# Shaping a nanobody against a bacterial toxin

The starting design is a 119-residue nanobody with no reliable predicted position on its target, a bacterial toxin. Every structure and outcome here is computed, and none is measured.

Target sequence: MEFEFDEKKSDGNKQKHGLNFYEAQILFFDNNALQLKTLTVDEERRYLLIAMLENKHWSLIFTIRELESGEGFTNKIRIISARRSRQKERDLYEKNKTDSTRIG

Starting nanobody: EVQLVESGGGLVQAGGSLRLSCAASGFTVSSYHMGWYRQAPGKQRVVVASIFTDGTTLYANSVKGRFTISRDNAKNTVYLQMNSLKPEDTAVYYCARVDPLRPGGISSWGQGTQVTVSS

Computed backbone of the complex, before any changes:
């Protein structure tokens, strides 16, 4: 599996925000998703994914874990949290969507 | 060269079924996350179904229970079985290879296949 997360946090995220981390994985499939670096926490770089699912903007925090592998991918995505996007995040998503229609 | 060729679209009455095919070349479909997307007139292209390398599938709520994504690794082909079609399913349908570490990075799309659902 290329994704990992804490099951207890996933359940809590569903209760609080309406999306668990199994469901949240579909956000990585958004063609217009915007990925930004954010603050490093405990020596681990965190990333912000801003994506749209069914006309709603979601903001997902994740890290990238590099693993030694004898069979396939060496990276795993660890999902930390997912919530509805704030206005500034929605604005960035829409601006990036417009800019991404340009080549180069 | 990576190529994806969608087929199987058409005009169908509400409640009907269609099966879309996505023939892939230049890569092995089972080695990548694959997705079906649709674009209705005046709207952005959105994911409706995905299949992971391990065979796990995910769906947008609007199609859950009606659409099924699958793959045939021997034919290097991804399918979308669409049942109980509704007029709101009318769109151009595309498949794509997805890299979760490069979101928004889908660089090649086929021409898509039109699905039109009449009431």
């Amino acid at each position: 599996m290329e994704f990992e997360f804490d099951e207890k946090k996933s359940d809590g995220n569903k209760q609080k925000h309406g999306l668990n981390f199994y469901e949240a994985q579909i956000l990585f499939f958004d063609n217009n998703a915007l990925q930004l670096k954010t603050l490093t926490v405990d020596e681990e770089r965190r990333y912000l994914l801003i994506a749209m699912l069914e006309n709603k903007h979601w903001s997902l925090i994740f890290t990238i874990r590099e693993l030694e592998s004898g069979e396939g991918f060496t990276n795993k995505i660890r999902i930390i949290s997912a919530r509805r996007s704030r206005q500034k995040e929605r604005d960035l998503y829409e601006k990036n969507k417009t800019d991404s229609t340009r080549i180069g | 060269e990576v190529q994806l060729v969608e087929s199987g679209g058409g005009l169908v009455q509400a409640g009907g079924s269609l099966r879309l095919s996505c023939a892939a070349s230049g890569f092995t479909v089972s080695s990548y996350h694959m997705g079906w997307y649709r674009q209705a007139p005046g709207k952005q292209r959105v994911v409706v179904a995905s299949i992971f390398t391990d065979g796990t599938t995910l769906y947008a709520n609007s199609v859950k229970g009606r659409f099924t994504i699958s793959r045939d690794n021997a034919k290097n082909t991804v399918y979308l079985q669409m049942n109980s079609l509704k007029p709101e399913d009318t769109a151009v349908y595309y498949c794509a290879r997805v890299d979760p570490l490069r979101p928004g990075g889908i660089s090649s799309w086929g021409q898509g296949t039109q699905v039109t659902v009449s009431s």

Numbering runs sequentially along each chain, not by an antibody scheme. All changes are in the binder.

## The three binding loops

We begin with P to M at position 100, in CDR3, where the proline has no dependable contacts. How does the variant stack up on predicted binding? Roughly level. It still finds no settled pose, and the start remains the running best.

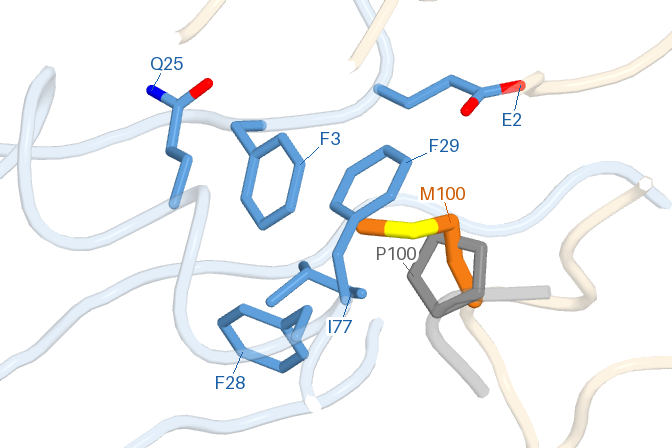
P to M at position 100, with the old side chain gray, the new one orange, and target residues including F28, F29 and I77 blue. Here and below, any dashes link polar atoms that lie close in one sampled model; the text counts only contacts that most of the models share.

Would H to F at position 33 in CDR1, with Y to F at position 59 in CDR2, strengthen the grip of this unplaced binder? Yes, predicted binding improves, and both changes carry forward. F33 now rests against target M1, F3 and F29, while F59 grazes target I26. A nonpolar ring plausibly suits that greasy patch, though neither change can take the credit alone.

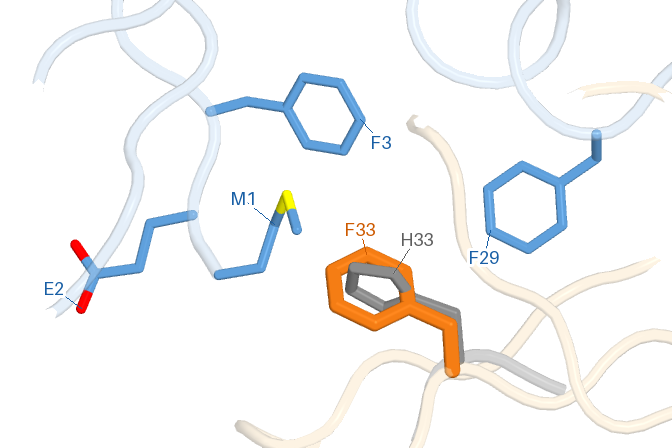
H to F at position 33, beside target M1, F3 and F29.

In CDR3, L101 nestles against target M1, I64 and I77. Is L to N at position 101 better, worse or the same for predicted binding? Far worse. The pose becomes uncertain, probably because a polar amide cannot replace leucine among hydrophobic neighbours.

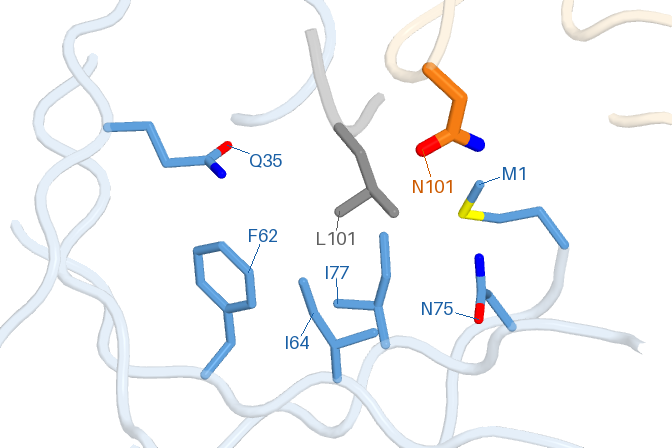
L to N at position 101, overlaid on the earlier pose near target M1, I64 and I77.

In CDR2, L58 lies against target Q25 and I26. How would you categorise L to V at position 58? Affinity-enhancing in the prediction, so it joins the running best. Valine keeps only I26. Binder P100 trades target F3 for I77 and gains a backbone hydrogen bond to target Q35, while binder Q44 loses its bond to target N32. The shorter side chain may let the binder settle differently.

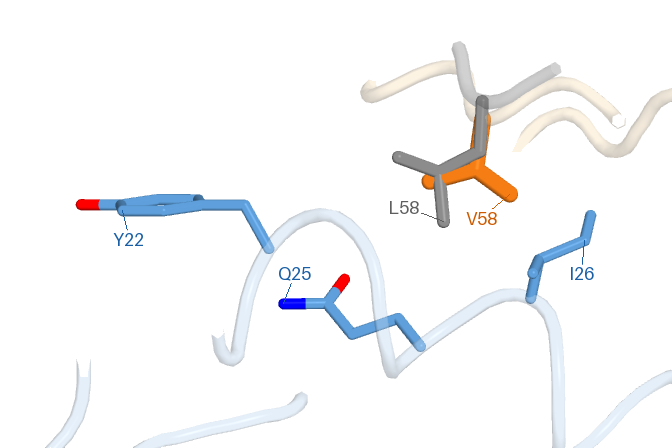
L to V at position 58, beside target Y22, Q25 and I26.

S107, in CDR3, makes no lasting target contact. How does S to T at position 107 compare with the running best? Behind it on predicted binding. Threonine makes none either. Binder Q44 regains its bond, but CDR3 loses contact with target F62 and A33 and a backbone bond with target N31. The added branch may disturb the loop.

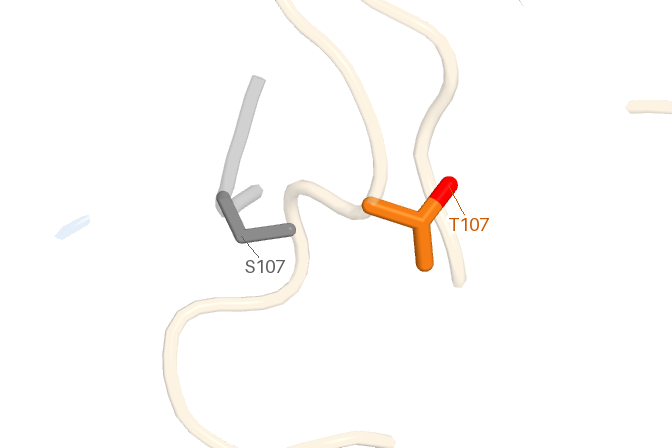
S to T at position 107, with the old binder overlaid on the new pose and no target residue close enough to draw.

D54, in CDR2, also lacks a steady partner. Would D to N at position 54 tighten the hold? Yes, predicted binding strengthens, and the change is kept. N54 brushes target E2, so removing a negative charge may ease repulsion from that glutamate.

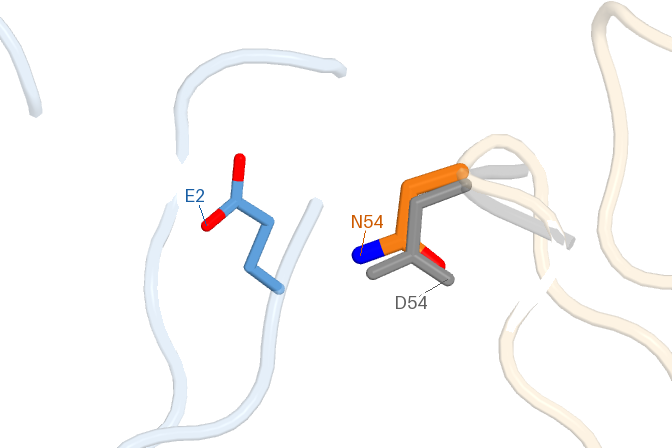
D to N at position 54, near target E2.

## Around the target's N-terminus, F29 and N31

Binder F33 leans on target M1 and F29, while G104 in CDR3 hydrogen-bonds through its backbone to target N31. Is F to P at position 33, with G to N at position 104, better, worse or the same? Far worse, by prediction. P33 retains only F29, and N104 merely skims N31 and nearby target residues. Losing the aromatic ring is a likely cost, but the two effects cannot be separated.

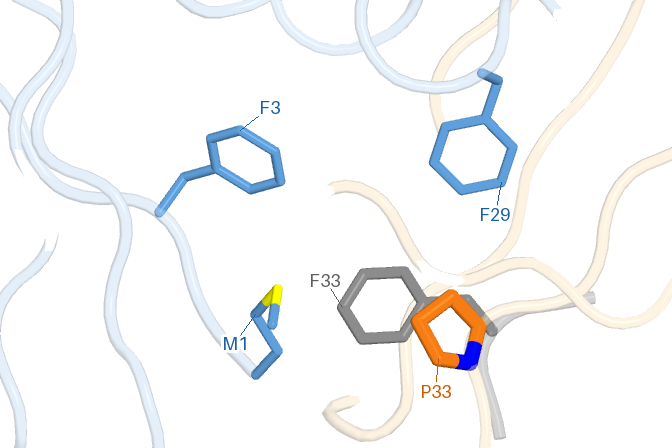
F to P at position 33, beside target M1, F3 and F29.

Now pair F to D at position 33, replacing that same ring, with V to L at position 58, where valine meets target I26. Which category fits? Strongly affinity-reducing, as modelled. The pose shifts: D33 touches target F29 and bonds to the backbone of target M1, L58 regains target Q25, and binder P100 loses target M1, Q35 and I77. A charge on this nonpolar patch is probably costly, although the leucine may contribute.

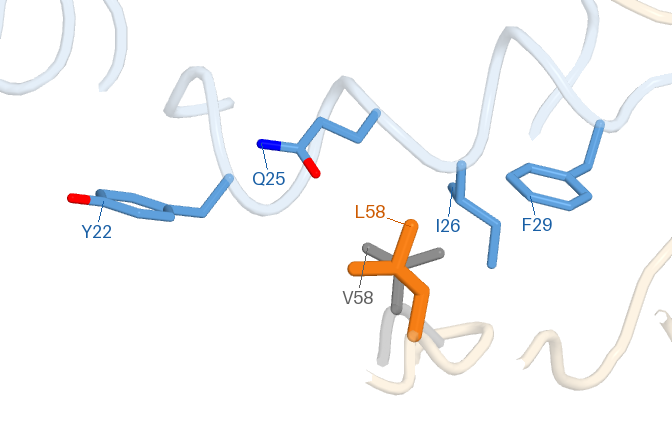
V to L at position 58, near target Q25, I26 and F29.

T53, in CDR2, just reaches target M1. Where does T to F at position 53 stand against the running best? Far behind in predicted binding. No reliable pose remains, so crowding by the large ring is only a guess.

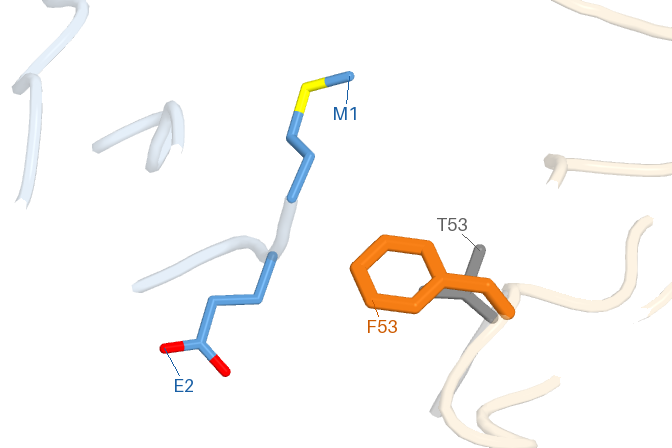
T to F at position 53, near target M1 and E2.

Recall the backbone bonds from G104 to target N31. Would G to S at position 104 strengthen the grip? No, predicted binding stays roughly where it was, and glycine is retained. Serine loses those bonds and only grazes target N31 and A33, but binder Y37 and W109 now meet N31, perhaps compensating.

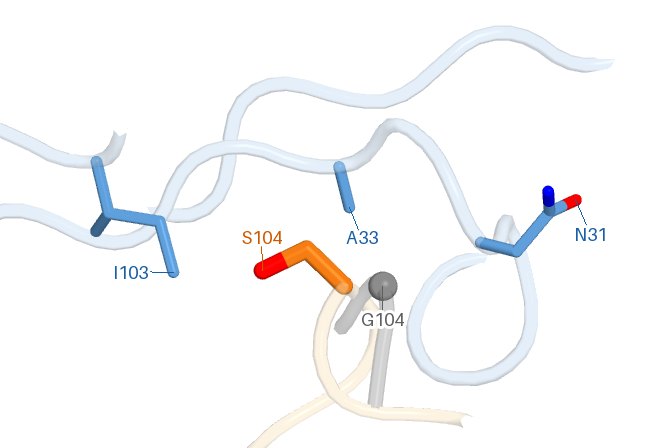
G to S at position 104, beside target N31 and A33.

L101 currently sits among target M1, F62, I64 and I77. Is L to I at position 101 better, worse or the same? Worse, in the prediction. Isoleucine misses F62, and binder P100 slips off target M1. With hydrophobicity so similar, the position of the branch seems to matter.

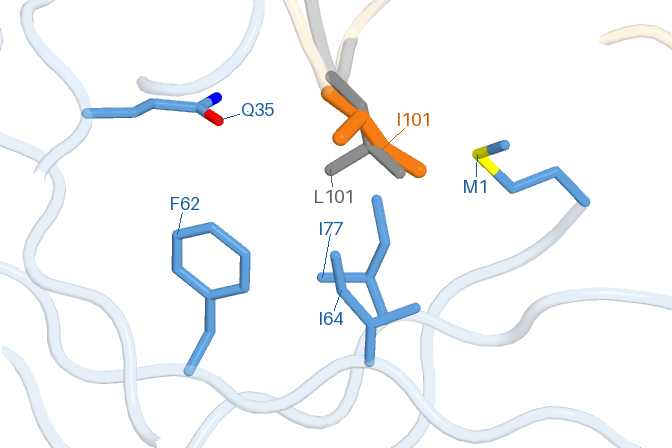
L to I at position 101, among target M1, F62, I64 and I77.

N54 brushes target E2, and I106 in CDR3 rests on target N31. How would you classify N to D at position 54 with I to F at position 106? Predicted to reduce affinity. Neither new residue holds a steady contact. Restoring the charge reverses an earlier gain, which leaves the ring's share of the cost unclear.

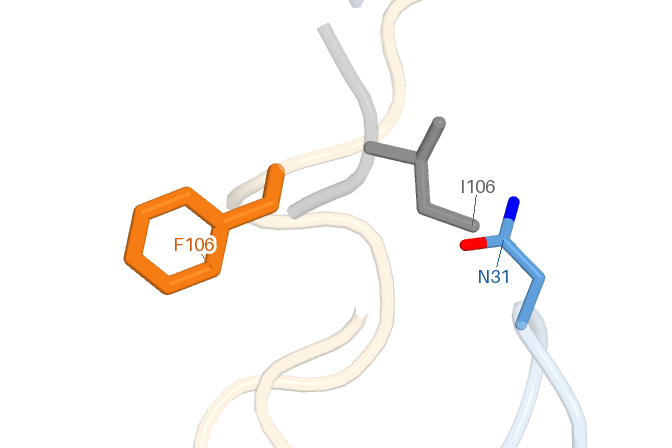
I to F at position 106, near target N31.

## CDR3 at the target's strands, CDR2 at its helix

D99, in CDR3, lightly touches target M1. How does D to E at position 99 stack up? Behind the running best, as computed. E99 has no steady partner, and neighbouring P100 loses target M1 and I77. The longer side chain may displace the loop.

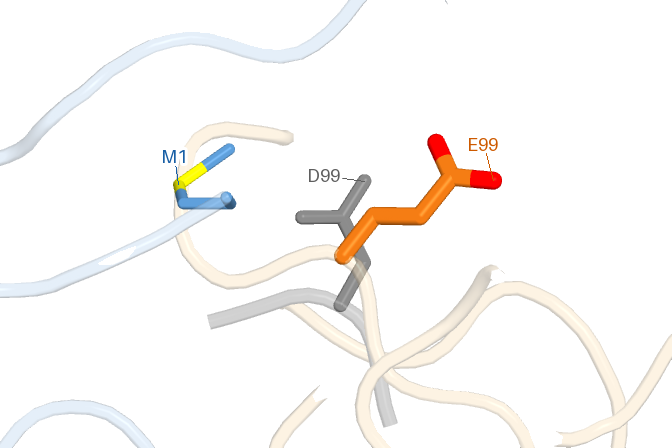
D to E at position 99, near target M1.

F59 grazes target I26, and L101 meets the cluster around target F62. Would F to L at position 59, with L to N at position 101, improve the grip? No, the predicted grip weakens greatly. L59 still grazes I26, but N101 only skims target M1 and N75. Since asparagine alone was so damaging earlier, it is the likelier cause.

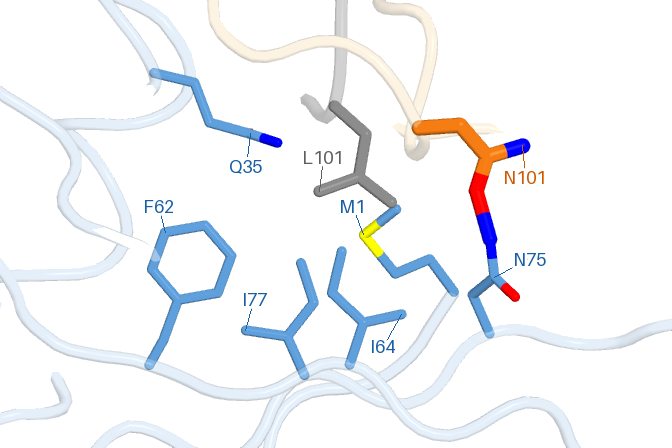
L to N at position 101, near target M1, F62, I64, N75 and I77.

P100 presses against target M1 and I77, its backbone bonded to target Q35. Is P to V at position 100 better, worse or the same? Worse for predicted binding. Valine keeps the bond but meets target F28 and F29 instead, and binder L101 loses target F62. Proline's rigid ring may help aim the leucine next door.

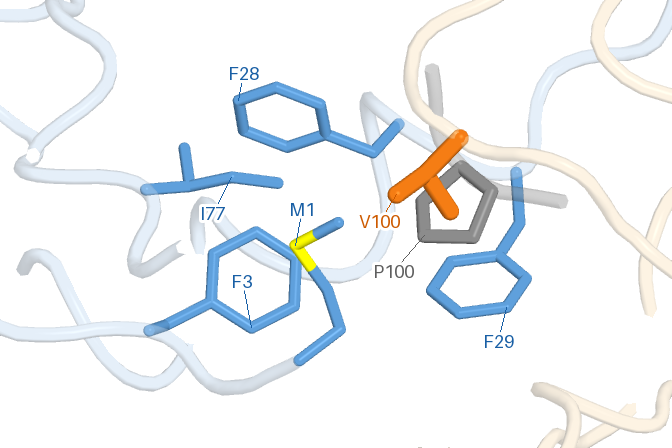
P to V at position 100, among target M1, F28, F29 and I77.

Return to L101, against target M1, F62, I64 and I77. How would you categorise L to Y at position 101? Sharply affinity-reducing, by prediction. The binder has no dependable pose, which suggests the site cannot accommodate a bulky ring with a polar tip.

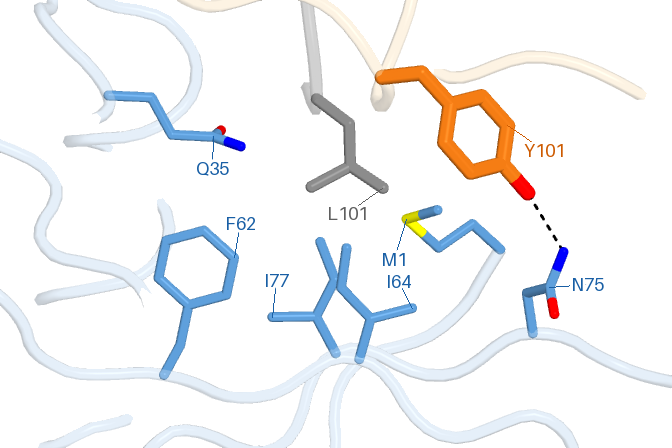
L to Y at position 101, near target M1, F62, I64 and I77.

V58 touches target I26. How does V to Y at position 58 compare with the running best? Behind it in modelled binding. Tyrosine keeps I26, reaches target L53 and hydrogen-bonds to target E54. However, binder V47 loses target I26 and F29, and binder S62 loses its bond to E54. These framework losses may outweigh the gains.

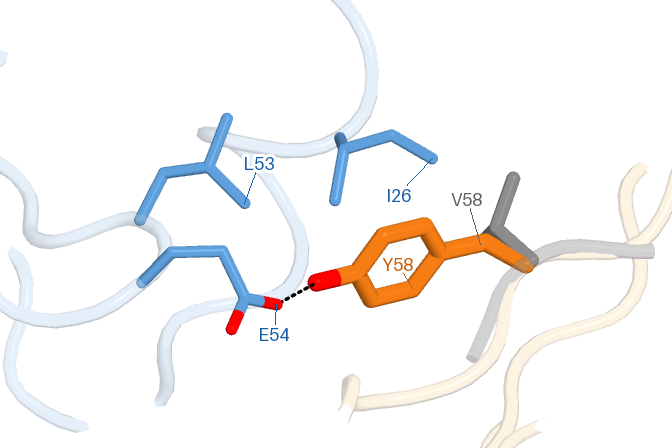
V to Y at position 58, with the old binder overlaid on the new pose near target I26, L53 and E54.

Would P to G at position 100, replacing the residue that meets target M1, Q35 and I77, strengthen the hold? No, the predicted hold is far weaker. Glycine keeps no steady contact, and binder L101 again loses target F62. Lost packing and a floppier loop are both plausible causes.

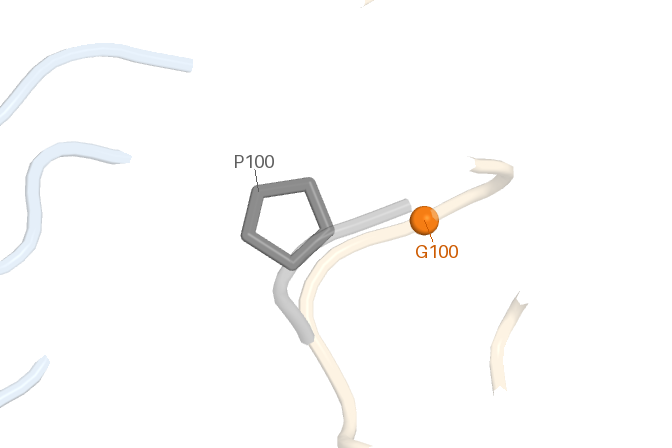
P to G at position 100, with the old binder overlaid on the new pose and no target residue close enough to draw.

In CDR2, F52 lies against target F3, Q25 and F29, and V58 against target I26. Is F to L at position 52, with V to L at position 58, better, worse or the same? Better in predicted binding, and both are kept. L52 holds F3 and F29, while L58 covers I26 and takes over Q25. Valine was preferred at 58 while F52 was present, so the smaller residue at 52 may make room for leucine, though this round isolates neither change.

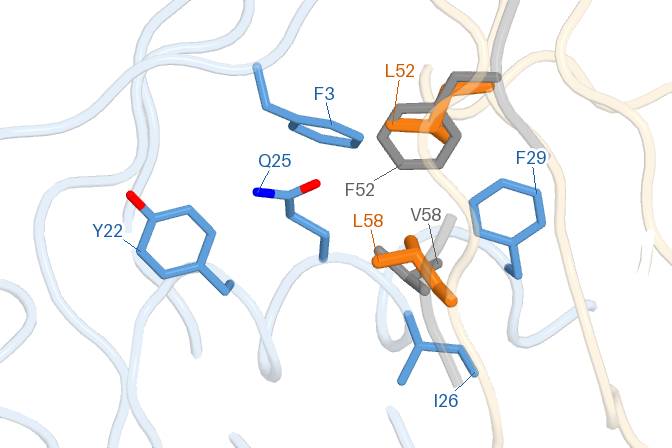
F to L at position 52 and V to L at position 58, beside target F3, Q25, I26 and F29.

## The whole interface

That round gives the overall best design, predicted to bind far better than the start, with moderate confidence in its interface. It differs from the start by carrying F33, L52, N54 and F59.

Final nanobody: EVQLVESGGGLVQAGGSLRLSCAASGFTVSSYFMGWYRQAPGKQRVVVASILTNGTTLFANSVKGRFTISRDNAKNTVYLQMNSLKPEDTAVYYCARVDPLRPGGISSWGQGTQVTVSS

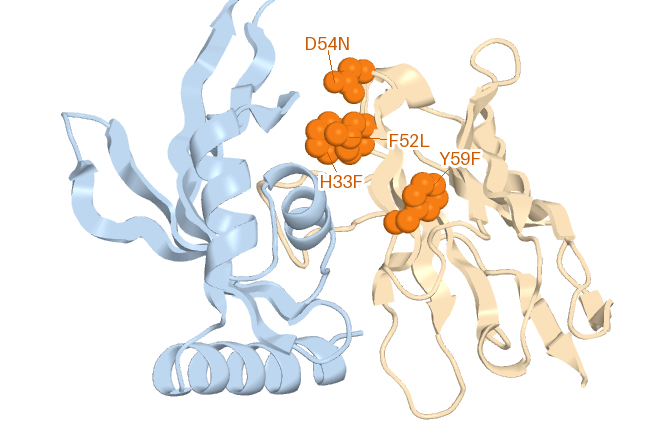
The final complex, with the target pale blue, the binder pale orange and the side chains that differ from the start as orange spheres.

What, then, does this target want? The predictions favor nonpolar cover for target M1, F3, I26 and F29, supplied by phenylalanine at binder position 33, leucines paired at 52 and 58, and framework V47. In CDR3, they favor proline at 100 and leucine at 101, which together reach target F62, I64 and I77. At the rim, they favor neutral asparagine at 54 and threonine at 53, which in the final model hydrogen-bonds to the backbone of target M1. Either glycine or serine serves at 104.

The predictions disfavor polar, bulky or differently branched replacements at 101, glycine or valine at 100, and aromatic rings at 53 or 58. Proline or aspartate at 33 also looks unwise, though each appears only alongside another change. Even slight enlargements at 99 and 107 are predicted to cost binding, perhaps because they reshape the loop that carries L101.